The target is the methyltransferase type 11 domain-containing protein from bacteria.

Target sequence: MSSEQTPQDHGWLTQASTDSGEVAKYYDEWATDYNDTLVSWNYRAPADTANLLKQYVPIDHRILDAGCGTGLSGQALHDAGYRDIVGIDISPDSLVIAEKTNVYRQVQTQDLQQTPFPFETDSFDALACVGVMTYVAEPAPVFREYCRLVSSGGYLVFTQRTDLFDAQDYNAVMAQLQDEGLWEIVSVSEPQPYLPNNEDYGDRILVIYIVARVK

Starting minibinder: MTYPELRAEAIEVGYRLRGSTDPEESDRLAREFMRLARQRAPLAEDDVILAVDLAELQGWALTPYLEANQ

Modelled complex:
């Protein structure tokens, strides 16, 4: 990384000193601004997901926000009119922040890769999973749990970056669950920008939105 | 190690960090995550896909730790 003059890239990581004190200082500056950086880049995946979900799911339905983090996706769902939203994330620290948004009926610590989650089968009408599958090495078990949690005929909306969609062969994973009778893939979007105001990356890595209907 | 191998290790450390409630363990994990980021950073030079991935992994793993533990 040699573009030190681009304020939104990670050039500081490639130039960090081997002195642990200086590394901690650069890391502290970057990490405290990360959410503000996403806002400045117009991170649109939460809003796009909420708008997509609204095409299929009535606003009085119960939504699980899987991997809710600090609550950006919950806020987008609430802005779209949803009020019965449950958030789960592995980070207790993130959930403290998510709870302060007041958009969730409940938040719960949960590692998405440790199934089953502590909810009954068919206990949600829909599920949103925004920007989280990026960090899941084996998506099929997680998707099977999503299908258990959401009532037959309910909807899942989730995102994946184009590079990882290809590298993890998401087409094959999605087809496998459909062949097993767990869901029907309703739509797979064209690649979409999700950081359109990032001058270096805005159209280089894109996101795909997937809608599945649970069977 | 290749970028994907270092990435997998970084994600494992990131999950442990995000799930941690012990300040001493969190500090150790954050430093370990940064050490892995330093190993990945040269591999991401002049590769925009890896550059975005590096930045997103950093934000995902470290932001909750810093904001919650100020």
């Amino acid at each position: 990384m040699s573009s030190e003059q681009t304020p939104q890239d990670h050039g500081w990581l490639t130039q960090a000193s081997t002195d642990s004190g200086e590394v901690a200082k650069y890391y502290d500056e970057w990490a405290t601004d990360y959410n503000d950086t996403l806002v400045s880049w117009n991170y649109r995946a939460p809003a796009d997901t909420a708008n997509l979900l609204k095409q299929y799911v009535p606003i009085d339905h119960r939504i699980l926000d899987a991997g809710c983090g600090t609550g950006l996706s919950g806020q987008a769902l609430h802005d779209a009119g949803y009020r019965d939203i449950v958030g789960i994330d592995i980070s207790p620290d993130s959930l403290v922040i998510a709870e302060k948004t007041n958009v969730y009926r409940q938040v719960q610590t949960q590692d998405l890769q440790q199934t089953p989650f502590p909810f009954e089968t068919d206990s949600f009408d829909a599920l949103a999973c925004v920007g989280v599958m990026t960090y899941v090495a084996e998506p099929a078990p997680v998707f099977r749990e999503y299908c258990r949690l959401v009532s037959s005929g309910g909807y899942l909306v989730f995102t994946q970056r184009t590079d990882l969609f290809d590298a993890q062969d998401y087409n094959a994973v999605m087809a496998q669950l459909q062949d097993e009778g767990l869901w029907e893939i309703v739509s797979v979007s064209e690649p979409q920008p999700y950081l359109p105001n990032n001058e270096d990356y805005g159209d280089r890595i894109l996101v795909i939105y997937i809608v599945a209907r649970v069977k | 190690m290749t970028y994907p191998e270092l990435r997998a290790e970084a994600i494992e450390v990131g999950y442990r960090l995000r799930g941690s409630t012990d300040p001493e363990e969190s500090d150790r994990l954050a430093r370990e995550f940064m050490r892995l980021a330093r190993q990945r950073a040269p591999l991401a030079e002049d590769d925009v896909i890896l550059a975005v991935d590096l930045a997103e992994l950093q934000g995902w793993a470290l932001t909750p730790y810093l904001e919650a533990n100020q």

Every structure and every change in binding described here comes from computation, not from measurement.

## Mutant 1: positions 49 and 58

We begin in the binder's third helix, with valine in place of Ile49 and proline in place of Gln58. In the starting design, our first baseline, Ile49 rests against the target's Asp163 and Ile205, and Gln58 against its Leu13 and Trp30.

The mutant is predicted to bind far worse. The binder shifts, Val49 only grazes Asp163, and Pro58 meets target Tyr27. Proline cannot donate a backbone hydrogen bond, so a disturbed helix may be partly responsible.

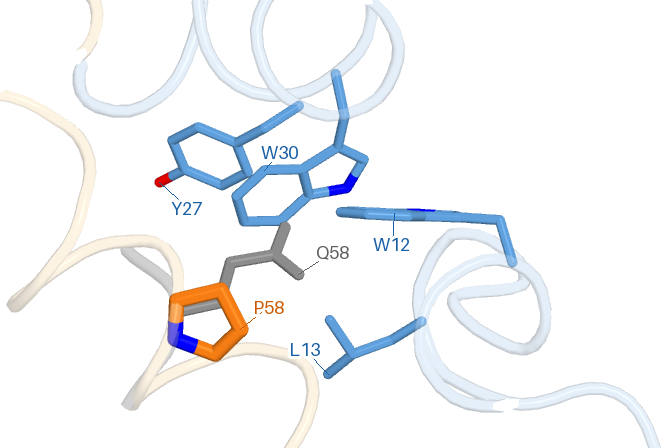
Proline in place of Gln58 near target Leu13, Tyr27 and Trp30, with the old side chain gray, the new one orange and target residues blue. These views use one predicted model apiece and draw its polar contacts as dashes; the text follows the consensus of the predictions, so the two can differ.

## Mutant 2: positions 7, 18, 21 and 58

Next come aspartate in place of Arg7, phenylalanine in place of Arg18, aspartate in place of Thr21 and histidine in place of Gln58. Arg7 hydrogen-bonds to the backbone of target Thr134, and Arg18 forms a salt bridge with target Asp89. Thr21, in a loop, touches the target's Pro92, and Gln58 its Leu13 and Trp30.

Predicted binding is far worse, and no reliable bound structure emerges. Losing the arginines' polar interactions is a plausible cause.

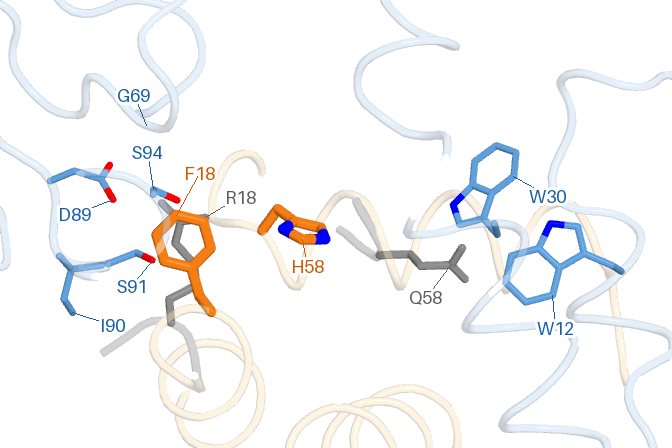
Phenylalanine in place of Arg18 and histidine in place of Gln58, overlaid on the baseline pose near target Asp89 and Trp30.

## Mutant 3: positions 51, 56, 59 and 64

The third helix now gets threonine in place of Ala51, methionine in place of Glu56, leucine in place of Gly59 and glutamine in place of Pro64. Glu56 pairs with the target's Arg161 and hydrogen-bonds to its Tyr194. Ala51 touches target Tyr201, while Gly59 and Pro64 make only glancing contact.

This one is expected to bind much worse, and its placement is uncertain. Methionine cannot keep the salt bridge, and leucine may crowd a spot where glycine fits.

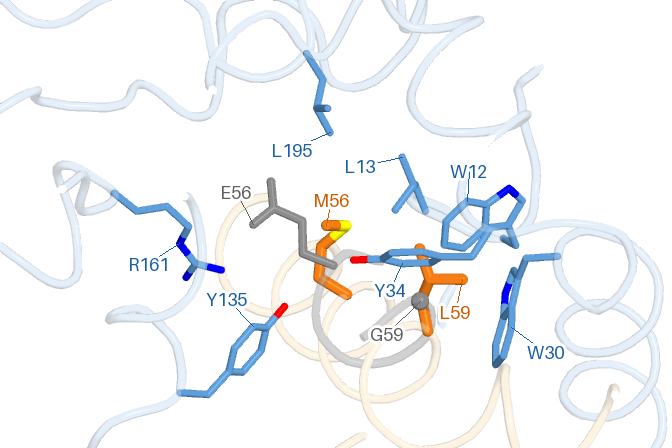
Methionine in place of Glu56 and leucine in place of Gly59, with target Tyr34, Tyr135 and Arg161.

## Mutant 4: positions 18, 49 and 67

Consider lysine in place of Arg18, phenylalanine in place of Ile49 and valine in place of Glu67. Arg18 engages the target's Asp89 and Ser91, Ile49 meets its Asp163 and Ile205, and Glu67 brushes its Asn35 and Ile97.

Predicted binding is about the same, so the baseline stays. Lys18 lies against target Ile90 and Ser91 without the salt bridge, Phe49 keeps the old partners, and Val67 settles on Ile97. New nonpolar contact may offset the lost polar bonds.

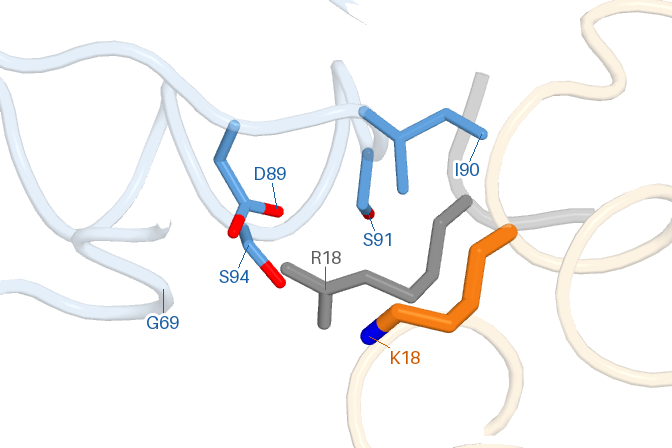
Lysine in place of Arg18, beside target Asp89, Ile90 and Ser91.

## Mutant 5: positions 57 and 66

Now take phenylalanine in place of Leu57 and glutamine in place of Leu66. Leu57 sits against the target's Tyr135, and Leu66 against its Tyr27 and Asp28.

The pair is predicted to bind far worse. The binder shifts, and although Phe57 still reaches Tyr135, Gln66 merely skims target Ala31. A polar amide probably covers the Tyr27 ring less well than leucine does, though the bulkier Phe57 could also matter.

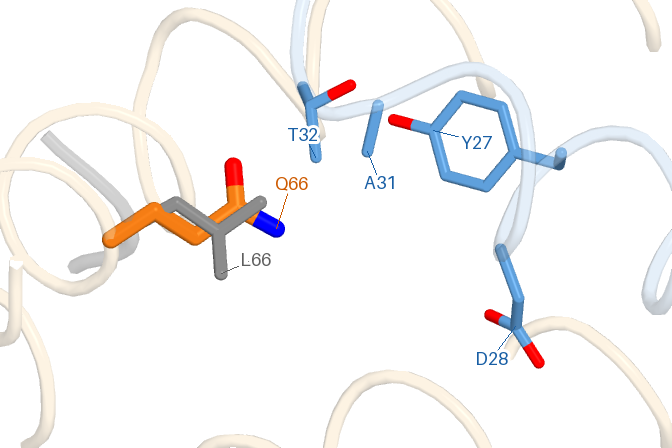
Glutamine in place of Leu66, near target Tyr27, Asp28 and Ala31.

## Mutant 6: positions 21 and 62

Here we have glutamine in place of Thr21, which touches target Pro92, and alanine in place of Leu62, which leans on target Tyr27.

Computed binding is much worse. Gln21 keeps Pro92, but Ala62 has no lasting partner. The binder shifts and loses packing against the target's Arg161 and Asp163, so shortening the leucine may unsettle distant parts of the third helix.

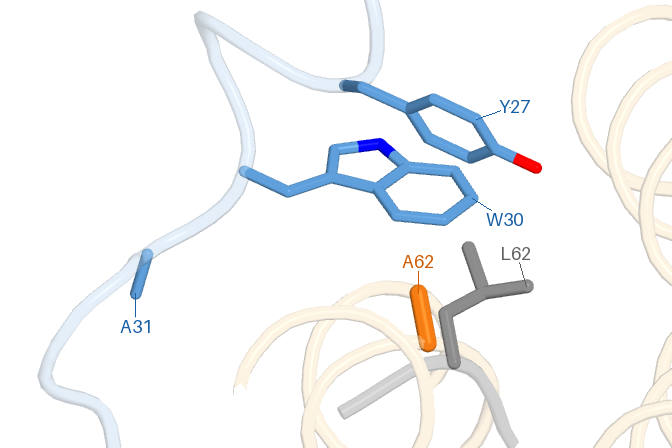
Alanine in place of Leu62, with target Tyr27, Trp30 and Ala31.

## Mutant 7: positions 7, 11, 51 and 54

This mutant carries leucine in place of Arg7, tyrosine in place of Ile11, histidine in place of Ala51 and serine in place of Leu54. On the target, Arg7 contacts Thr134 and Leu164, Ile11 contacts Tyr135, Ala51 contacts Tyr201, and Leu54 contacts His10 and Leu13.

It is predicted to bind far worse, with no dependable pose. The arginine's lost hydrogen bond, crowding by the new rings and serine's small size are all possible causes.

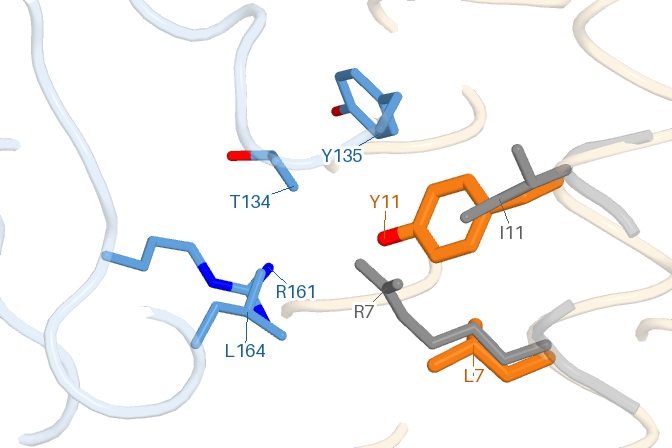
Tyrosine in place of Ile11 and leucine in place of Arg7, overlaid on the baseline pose near target Thr134 and Tyr135.

## Mutant 8: positions 38, 45 and 66

The second helix receives glycine in place of Arg38 and lysine in place of Glu45, and the third, asparagine in place of Leu66. Arg38 grazes target Thr18, Glu45 has no regular partner, and Leu66 covers target Tyr27 and Asp28.

The prediction is far worse binding, without a trustworthy structure to explain it. Glycine may loosen its helix, while asparagine gives up nonpolar surface.

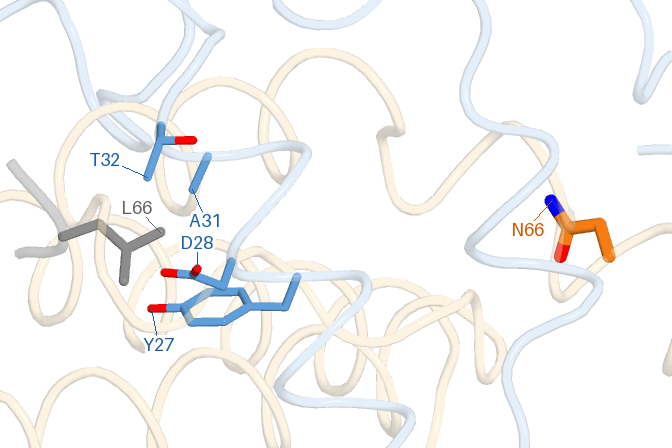
Asparagine in place of Leu66, overlaid on the baseline pose beside target Tyr27 and Asp28.

## Mutant 9: positions 52 and 67

What about proline in place of Val52 and arginine in place of Glu67? Val52 nestles against the target's Tyr201 and Ile205, and Glu67 lightly touches its Asn35 and Ile97.

Binding is modelled as far worse. Pro52 contacts target Asp200 and Tyr201, and Arg67 reaches Ile97, but the binder shifts and its Val48, Leu62 and Ala68 lose contacts. Proline may again distort the third helix.

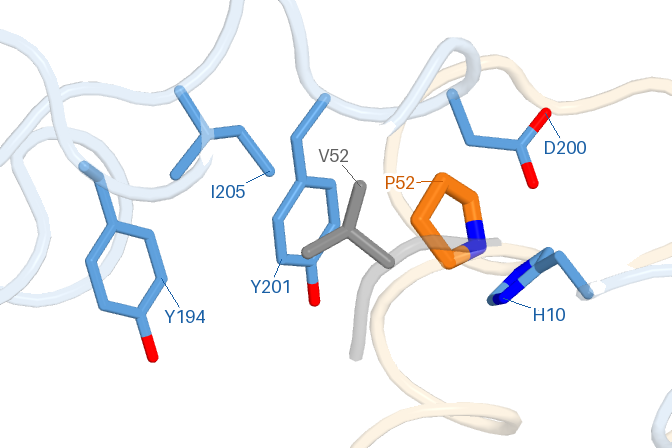
Proline in place of Val52, among target Asp200, Tyr201 and Ile205.

## Mutant 10: positions 18, 51 and 68

We turn to tyrosine in place of Arg18, glutamate in place of Ala51 and isoleucine in place of Ala68. Arg18 bonds to the target's Asp89 and Ser91, while the alanines touch its Tyr201 and Asp93, respectively.

This mutant is predicted to bind much worse. It adopts a different pose, where Tyr18 skims the target around Ser17 and the other new residues find no stable partner. Perhaps the original arrangement cannot accommodate these side chains together.

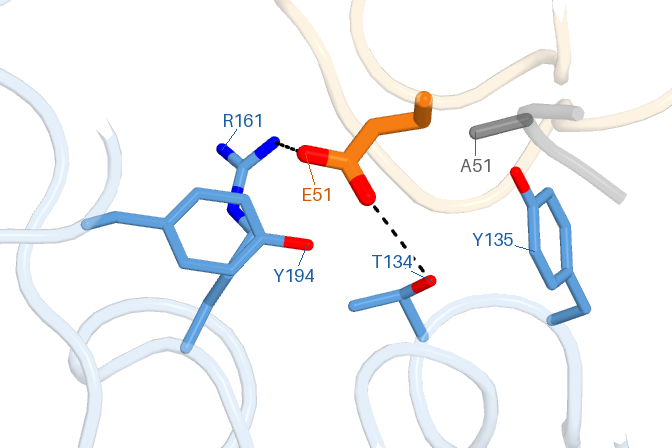
Glutamate in place of Ala51, with the old binder overlaid on the new pose and target Tyr135, Arg161 and Tyr194 drawn.

## Mutant 11: positions 7 and 66

Next is histidine in place of Arg7, with phenylalanine in place of Leu66. Recall that Arg7 bonds to the target's Thr134 backbone, and Leu66 rests on its Tyr27 and Asp28.

Expected binding is far worse, and the binder cannot be placed with confidence. Histidine may be too short to reach Thr134, and phenylalanine may fit poorly beside Tyr27, but we cannot separate their effects.

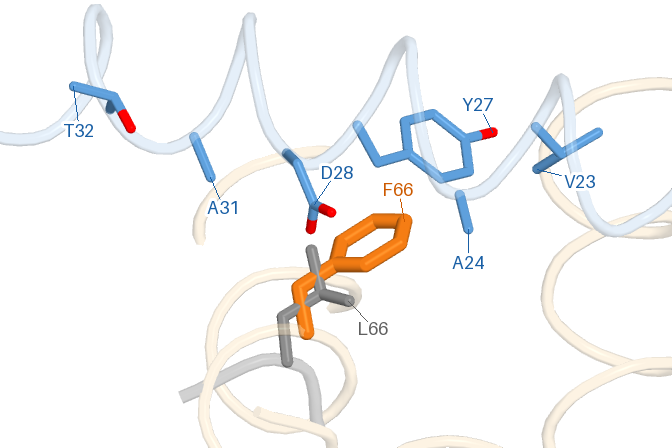
Phenylalanine in place of Leu66, near target Ala24, Tyr27 and Asp28.

## Mutant 12: positions 15, 51 and 63

Consider tryptophan in place of Tyr15, lysine in place of Ala51 and glycine in place of Thr63. From the first helix, Tyr15 contacts the target's Ile90, Gln113 and Tyr135, and hydrogen-bonds to the Tyr135 backbone. Ala51 touches target Tyr201, and Thr63 brushes the target around Tyr34.

The mutant is predicted to bind better and becomes the baseline. Trp15 keeps the tyrosine's interactions, Lys51 only grazes Tyr201, and Gly63 has no lasting contact. Binder Pro64 gains target Ser91, although Arg18 loses its hydrogen bond there and Leu62 leaves target Tyr27. The larger ring may fill its site more fully, but no replacement can be credited alone.

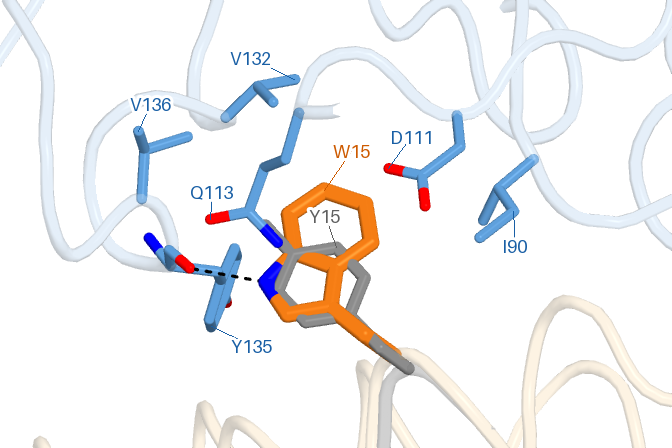
Tryptophan in place of Tyr15, among target Ile90, Gln113 and Tyr135.

## Mutant 13: positions 11 and 66

Now come valine in place of Ile11 and isoleucine in place of Leu66. Ile11 touches target Tyr135, while in this baseline Leu66 has no consistent partner.

Predicted binding is better, and both replacements carry forward. Val11 keeps Tyr135, and Ile66 fits against the target's Val23, Ala24 and Tyr27. Binder Leu62 also returns to Tyr27. Isoleucine's branching may suit this target helix, though valine could contribute too.

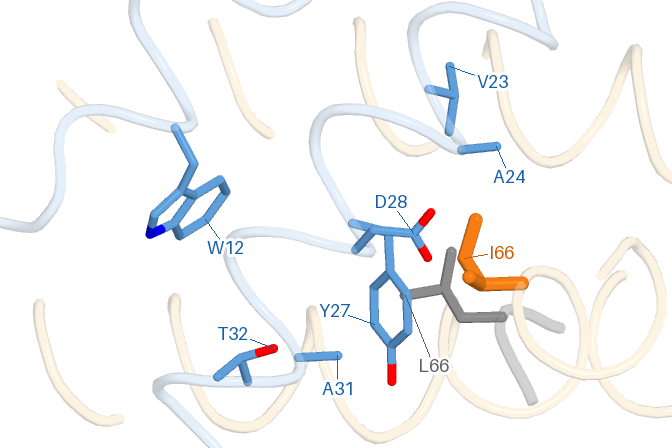
Isoleucine in place of Leu66, beside target Val23, Ala24 and Tyr27.

## Mutant 14: positions 40, 50, 58 and 67

Here we have glutamine in place of Arg40, arginine in place of Leu50, methionine in place of Gln58 and alanine in place of Glu67. Gln58 lies against the target's Trp12 and Trp30, Glu67 skims its Ile97, and the others make no persistent contact.

This combination is expected to bind better and becomes the baseline. Met58 keeps both tryptophans and adds target Leu13, while the other new residues have no regular partners. Binder Ala55 also gains target Pro7. Flexible, nonpolar methionine plausibly suits this aromatic patch, though it is not tested alone.

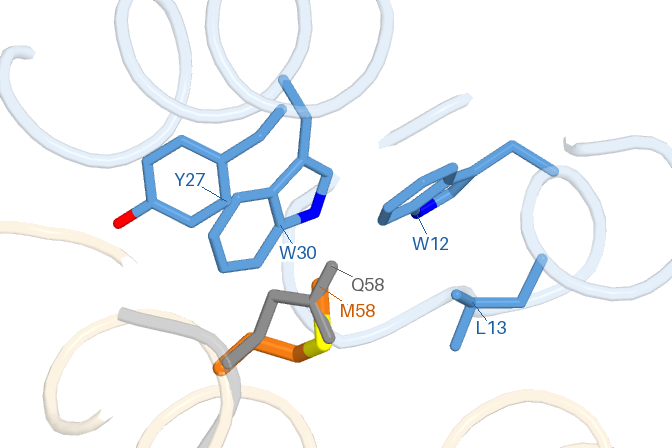
Methionine in place of Gln58, among target Trp12, Leu13 and Trp30.

## Mutant 15: positions 7 and 62

Take phenylalanine in place of both Arg7 and Leu62. Arg7 bonds to the target's Thr134 and touches its Leu164, but sits near the like charge of its Arg161. Leu62 rests on target Tyr27.

The mutant is predicted to bind far worse. Phe62 retains Tyr27, but Phe7 only brushes target Tyr135, and binder Ile49 and Asp53 lose some packing. Arginine's reach and hydrogen bond seem to outweigh any repulsion.

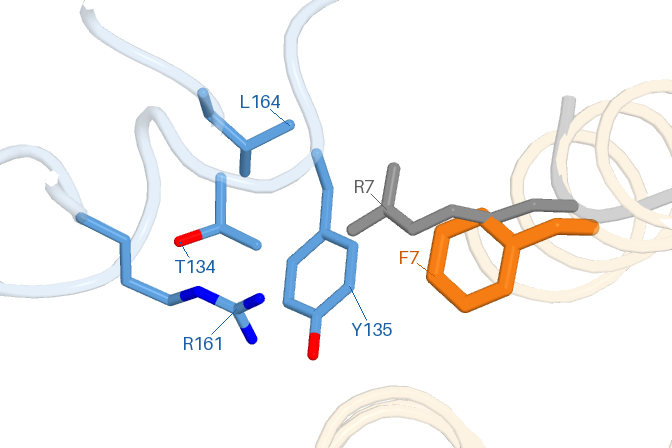
Phenylalanine in place of Arg7, with target Thr134, Tyr135, Arg161 and Leu164.

## Mutant 16: positions 27 and 53

Next is glutamate in place of both Asp27 and Asp53. The binder's Asp27 touches target Ser20, and its Asp53 lies against target Arg161 in a salt bridge.

Computed binding is far worse. Glu27 adds a hydrogen bond to Ser20, and Glu53 keeps the bridge but approaches the negative target Asp163. Binder Arg7 loses its bond to target Thr134. The extra length at position 53 probably puts the charge where it disturbs this network.

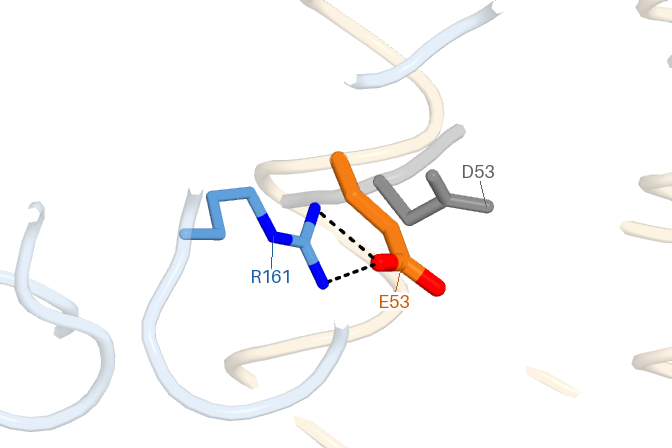
Glutamate in place of Asp53, beside target Arg161.

## Mutant 17: positions 11, 18, 30 and 31

This mutant has isoleucine in place of Val11, glutamine in place of Arg18, tyrosine in place of Ala30 and lysine in place of Arg31. Val11 touches the target's Tyr135, Arg18 pairs with its Asp89, Ala30 grazes its Val23, and Arg31 meets its Thr18.

It is predicted to bind worse. Ile11 keeps Tyr135 and Tyr30 hydrogen-bonds to the backbone of target Ala24, but Gln18 lacks the salt bridge and Lys31 loses Thr18. Those losses likely outweigh the new bond.

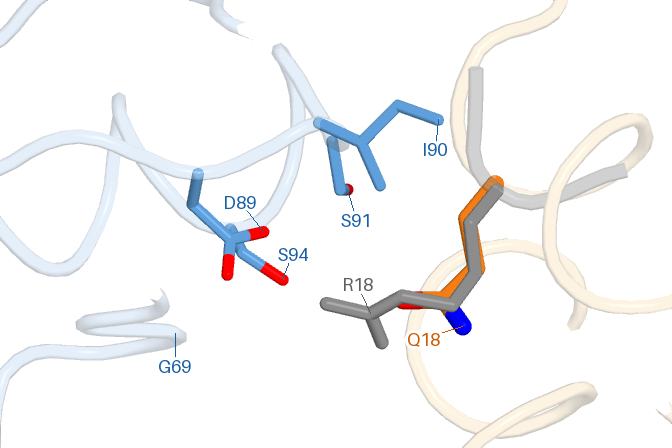
Glutamine in place of Arg18, near target Asp89, Ile90 and Ser91.

## What the predictions favor

The best design is mutant 14, which inherits the replacements of mutants 12 and 13 and is predicted to bind far better than the start.

Its sequence: MTYPELRAEAVEVGWRLRGSTDPEESDRLAREFMRLARQQAPLAEDDVIRKVDLAELMGWALGPYIAANQ

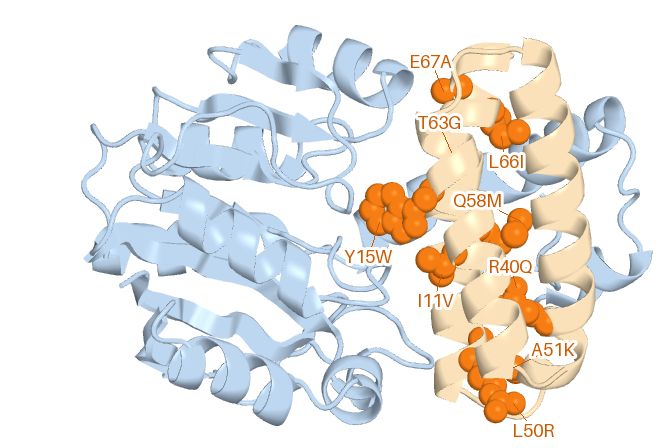
The final complex, with the target pale blue, the binder pale orange and side chains that differ from the start as orange spheres.

So what does this target want? The predictions favor nonpolar cover for its aromatic residues. Around target Tyr135, that means a large, hydrogen-bonding ring at binder position 15, supported by Val11, Leu57 and Trp60. For the target's Trp12, Leu13 and Trp30, it means a flexible chain such as Met58. Branched side chains serve elsewhere: Leu62 and Ile66 on target Tyr27, and Val48 and Val52 on target Tyr201.

They also favor well-placed charges: binder Arg7 reaching the target's Thr134 backbone, Arg18 pairing with its Asp89, and Asp53 and Glu56 pairing with its Arg161. Lysine at 18 appears tolerable.

Because the replacements come in groups, each preference is an inference. With that caution, the predictions argue against proline at 52 or 58, losing Arg7 or Glu56, lengthening Asp53, trimming Leu62, and putting a polar or aromatic side chain at 66.